The target was diadenosine tetraphosphate hydrolase from Candidatus Shapirobacteria. The site lay along its C-terminal helix and took in a loop near the N-terminus and a few neighbouring residues.

Target sequence: MDDCIFCKIVKGDIPCYKVYEDDKYLGFLDIKPLNIGNSLLIPKDHHHWVYDVPNFGQYFEIAKKIALETKNIVNAEAVSFLTLGYEVPHAHIRIIPRFPNDLHTHGIDTNLIVNQSKEDFVEISAKIFNLLK

Starting minibinder, 93 residues: SDSFAYEASSDDDVEVFALKDKNSEEDVYNIFVYSERGGGHARMIGKEIDDEDEAVALAKQLAEDIAALESDEELDAFIEENEDDDDLDVLLN

Every structure and binding effect described here was computed, and none was measured. Each variant was made from the template, meaning the best design up to that point, and compared with it. All substitutions were in the binder.

## Variant 1

The thing to know about K20→R + M44→H is that it greatly weakened the predicted interaction. Both strand residues had only grazed the target, K20 at E123 and M44 at A126 and K127. The variant could not be placed reliably, and those faint contacts did not explain why.

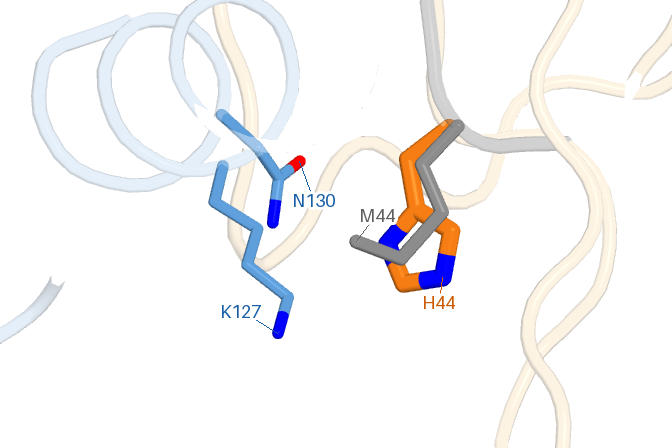
M44→H overlaid on the template's pose near target K127 and N130, with the old side chain gray, the new one orange and target residues blue. Each close-up shows one of several predicted models, with close polar atoms joined by dashes; some don't hold up in repeat predictions, and the text doesn't count them.

## Variant 2

For L19→A + N23→F + E36→Y + G39→S, predicted affinity was sharply down, with no dependable pose. In the template, L19 and E36 had rested against target E119 and P15, while N23 had hydrogen-bonded to target I73 and K127. G39 had paired its backbone with that of target C16. Disturbing any of these could have mattered.

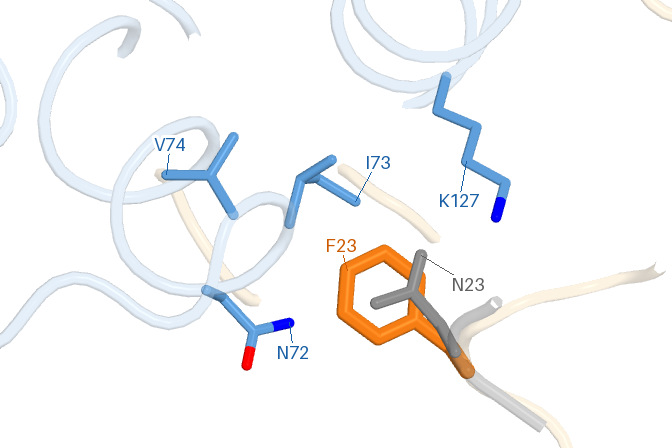
N23→F overlaid on the template's pose near target I73, V74 and K127.

## Variant 3

The computed binding verdict on E15→M + F32→W was much worse, and the binder's placement became uncertain. Methionine could not keep E15's salt bridge to target K118. Tryptophan may also have been too bulky where F32, on strand 3, had met target V122, E123 and A126.

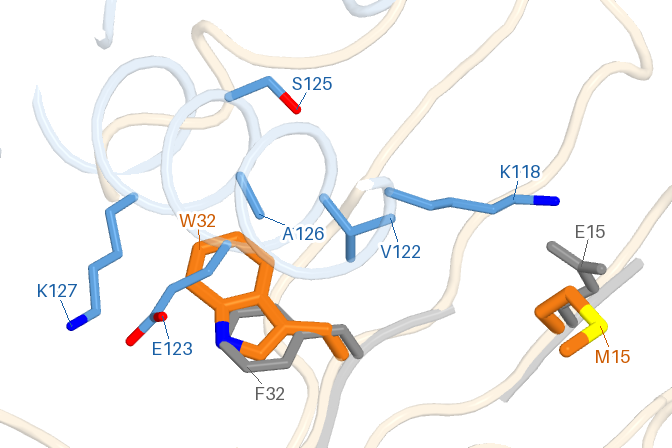
F32→W and E15→M overlaid on the template's pose near target K118, V122, E123 and A126.

## Variant 4

With N23→F + E80→D, predicted binding moved upward, and this became the template. Loop position 23 traded its hydrogen bonds for packing against target I36, V74, E123 and I124. Position 80, on helix 2, made no lasting target contact, so the ring's fit to this largely hydrophobic patch was the likelier cause. Variant 2 had also contained F23, which suggested that its other substitutions had caused that loss.

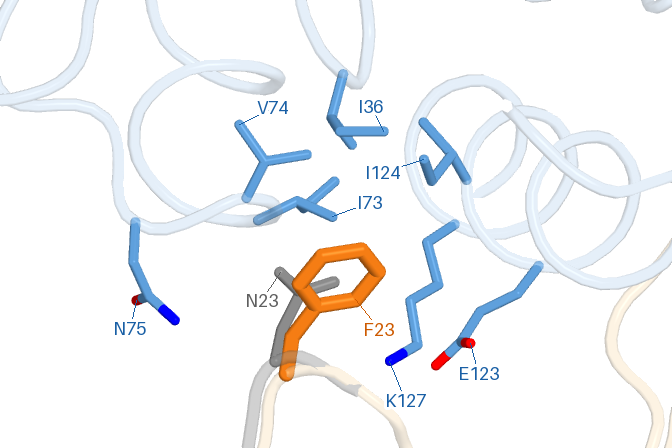
N23→F near target I36, V74, E123 and I124, with the old binder overlaid on the new pose.

## Variant 5

The main point about E15→I + L19→S + K22→A + D84→N is that it severely weakened the modelled interaction. No trustworthy pose emerged. The substitutions removed the charges that had paired E15 with target K118 and K22 with target D120, along with the leucine lying against target E119. D84 had only brushed target N130.

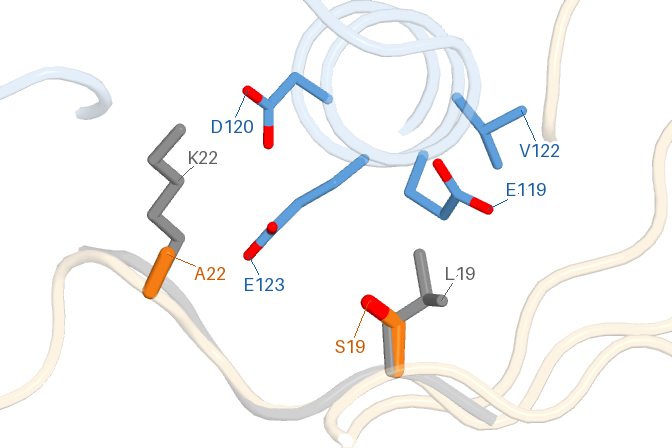
K22→A and L19→S overlaid on the template's pose near target E119 and D120.

## Variant 6

Y34→I + G39→S sent predicted affinity far down. On strand 3, isoleucine kept the tyrosine's contact with target V122 but no longer reached target Y17. Serine lost the backbone hydrogen bond from G39 to target C16, perhaps because the loop needed glycine's flexibility. Both changes thus cost contact with the target's N-terminal loop.

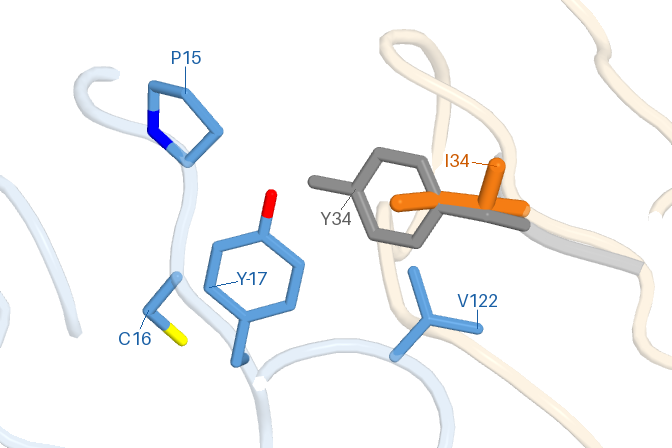
Y34→I beside target P15, C16, Y17 and V122.

## Variant 7

For F23→I + A42→E, the verdict was much poorer predicted binding. I23 touched target I73 and K127 instead of the patch the ring had covered. On strand 4, A42 had sat against target V122 and A126, whereas glutamate reached target Y17, K18, S125 and A126. It gained a hydrogen bond to the backbone of target K18, but burying a charge there may have cost more.

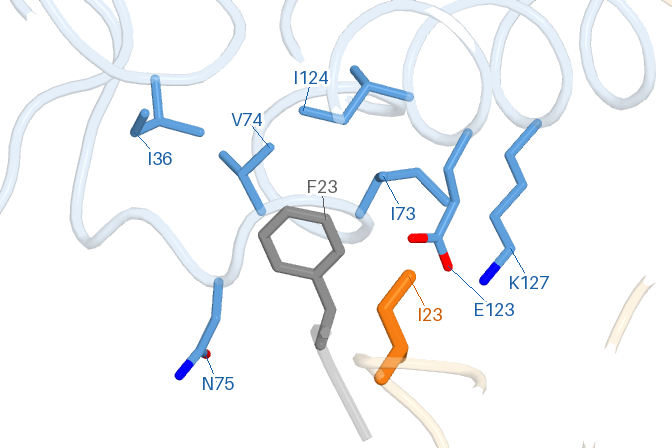
F23→I beside target I73, V74, I124 and K127.

## Variant 8

E15→D + D21→K took computed binding steeply downward. The shorter D15 still paired with target K118. Lysine at loop position 21 relieved the like-charge approach to target E123 but gave up the salt bridge to target K127, which may have been the more important interaction.

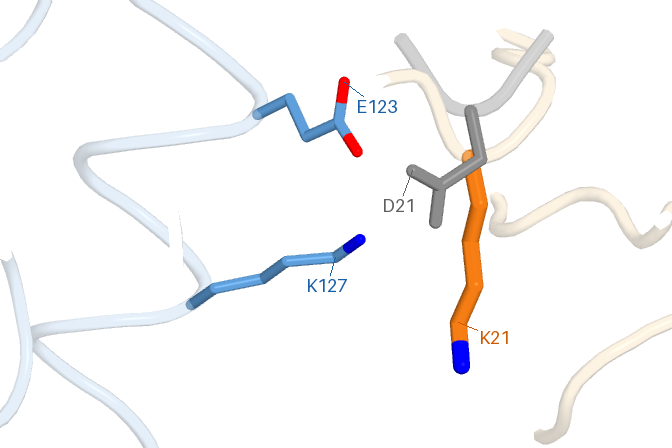
D21→K beside target E123 and K127.

## Variant 9

The finding for G39→D + E83→Q was a weaker predicted interaction. D39 exchanged the backbone bond to target C16 for a salt bridge to target K18, while coming close to the like-charged target E21. In another binder loop, Q83 offered target K133 only a hydrogen bond, where glutamate had supplied packing and a salt bridge.

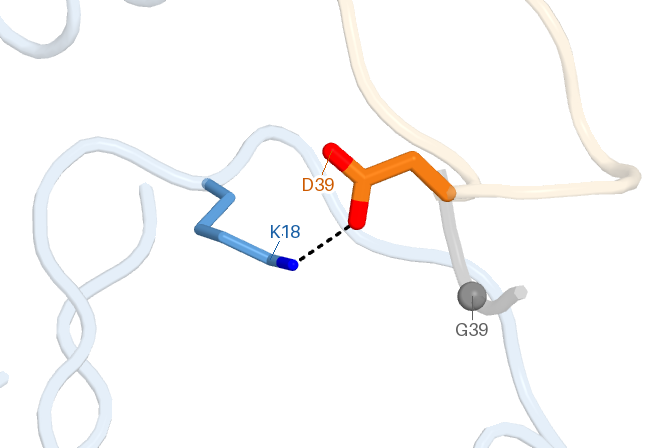
G39→D near target K18, with the old binder overlaid on the new pose.

## Variant 10

For F32→M + E83→D, expected affinity was down. M32 still touched target V122, E123 and A126, though a flexible chain may have covered them less well than a ring. The shorter D83 kept the salt bridge to target K133 but no longer packed against it.

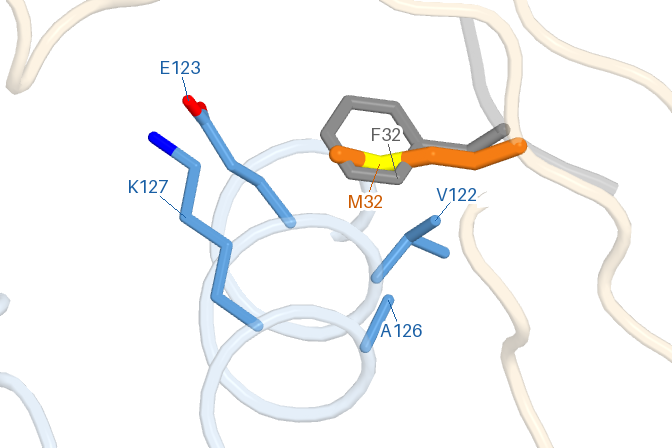
F32→M beside target V122, E123 and A126.

## Variant 11

The verdict on G39→S + H41→R + M44→L + N93→Q was that modelled binding worsened. S39 bonded through its backbone to target K18, but the link to target C16 was lost again, a plausible cause. R41 lay against target K18 and F129, L44 only skimmed the target helix, and position 93 made no stable contact.

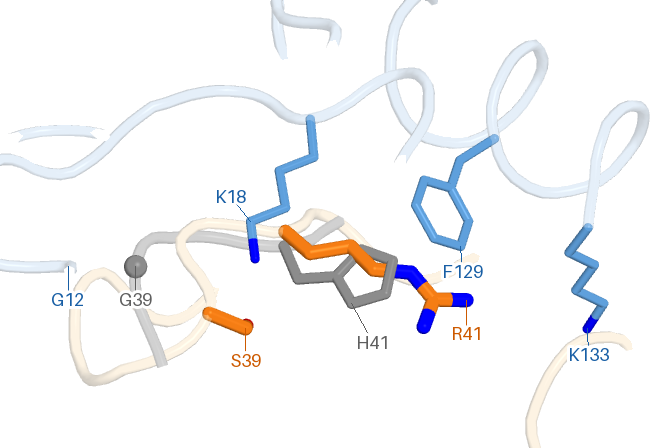
H41→R and G39→S near target G12, K18, F129 and K133.

## Variant 12

With D12→N + M44→L, the predicted direction of binding was upward, and both entered the template. On strand 4, leucine settled against target N130, which methionine had only grazed. Loop position 12 had no lasting target contact, so L44 was the more visible explanation, although it had not packed this way in variant 11.

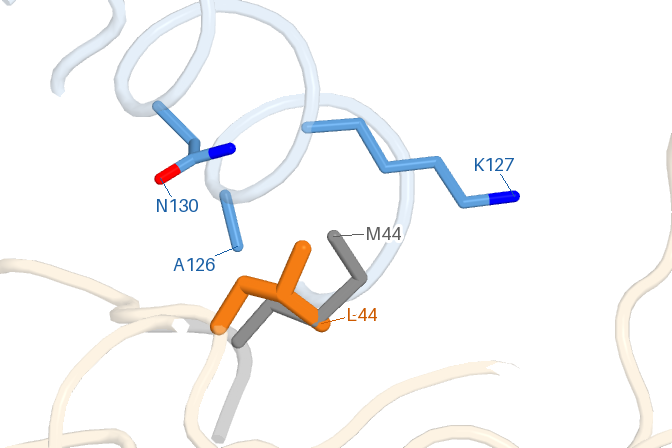
M44→L beside target A126, K127 and N130.

## Variant 13

The thing to note about E26→D + H41→R is that it weakened the computed interaction. On strand 4, arginine kept histidine's contact with target F129 but lost the one with target K18. Binder Y34, R43 and L44 also lost packing. Loop position 26 had no regular target contact in either form.

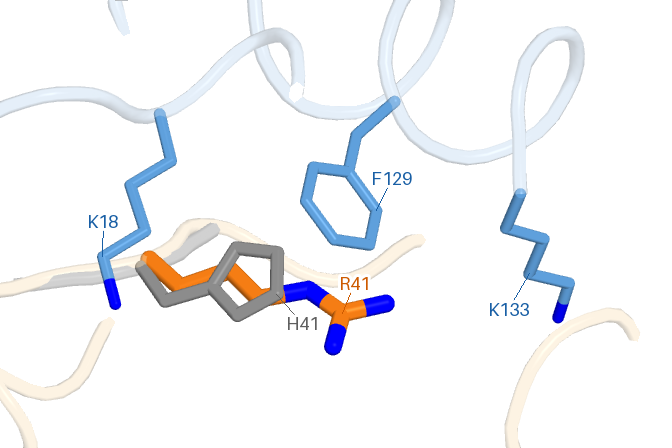
H41→R beside target K18, F129 and K133.

## Variant 14

F32→L + L44→A brought predicted affinity down heavily. L32 kept target V122 and E123 but fell short of A126, and A44 no longer reached target N130. Shrinking both side chains probably left the binder's sheet fitting loosely against the target helix.

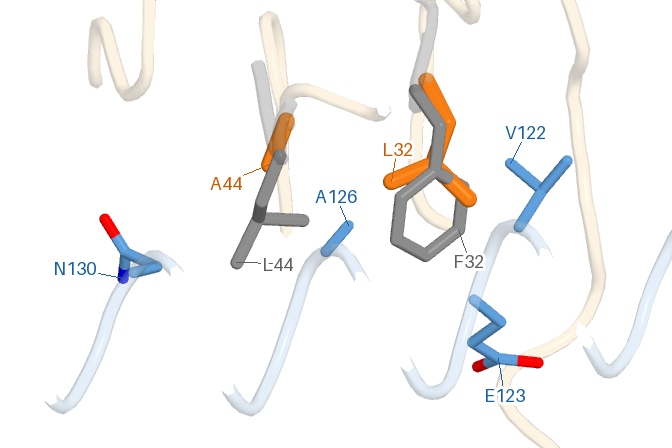
F32→L and L44→A near target V122, E123, A126 and N130.

## Variant 15

For F32→Y + H41→R + R43→Y + I79→L, the verdict was improved predicted binding, and this became the template. Y32 kept a ring on target V122, E123 and A126, and R41 lay against target K18 and F129. The backbones of binder G38 and G40 gained hydrogen bonds to target K18. These may have outweighed the packing lost between position 43 and target F129, and between L44 and target N130. Position 79 made no lasting contact. No single substitution could be credited, and H41→R had also appeared in two losing variants.

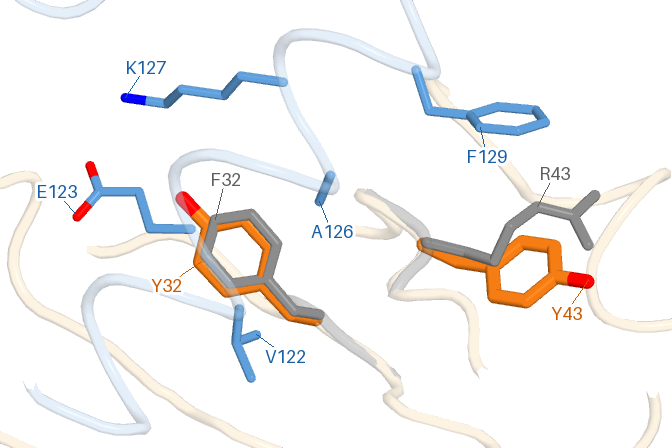
F32→Y and R43→Y near target V122, E123, A126 and F129.

## Variant 16

With L19→Q + F23→V + R41→K + E83→K, modelled binding turned sharply downward, and no reliable pose remained. Valine was probably too small for the patch around target V74 and I124, and K83 put a positive charge where glutamate had paired with target K133. The other substitutions altered side chains that had rested on target E119, K18 and F129.

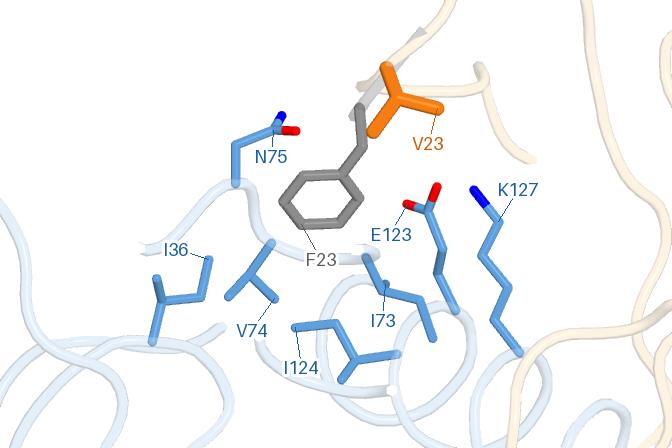
F23→V overlaid on the template's pose near target I73, V74, E123 and I124.

## The resulting design

Variant 15 was the best overall, with a confidently modelled interface and far better predicted binding than the start. It carried D12→N + N23→F + F32→Y + H41→R + R43→Y + M44→L + I79→L + E80→D.

Final sequence: SDSFAYEASSDNDVEVFALKDKFSEEDVYNIYVYSERGGGRAYLIGKEIDDEDEAVALAKQLAEDIAALESDEELDAFLDENEDDDDLDVLLN

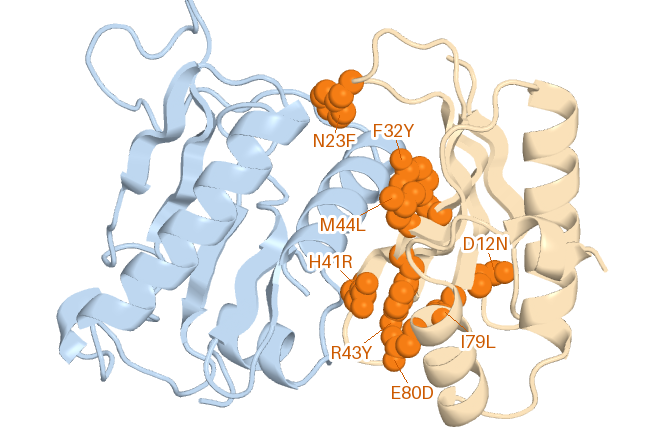
The final complex, with the target pale blue, the binder pale orange and side chains that differ from the start as orange spheres.

## What the target wanted

Substitutions always came in groups, so preferences at single positions were inferred. The predictions favored phenylalanine at binder position 23, against target I73, V74 and I124, and phenylalanine or tyrosine at 32, across target V122, E123 and A126. They also favored keeping Y34 on target Y17 and V122, L19 on target E119, and a small alanine at 42. Binder G38 to G40 supplied backbone hydrogen bonds to target C16 and K18, while histidine or arginine at 41 covered target F129.

Around this core, the favored designs paired binder E15, D21, K22 and E83 with target K118, K127, D120 and K133, respectively. The predictions argued against replacing G39, swapping the rings at 23, 32 or 34 for aliphatic chains, putting a charge at 42, or removing or reversing those paired charges.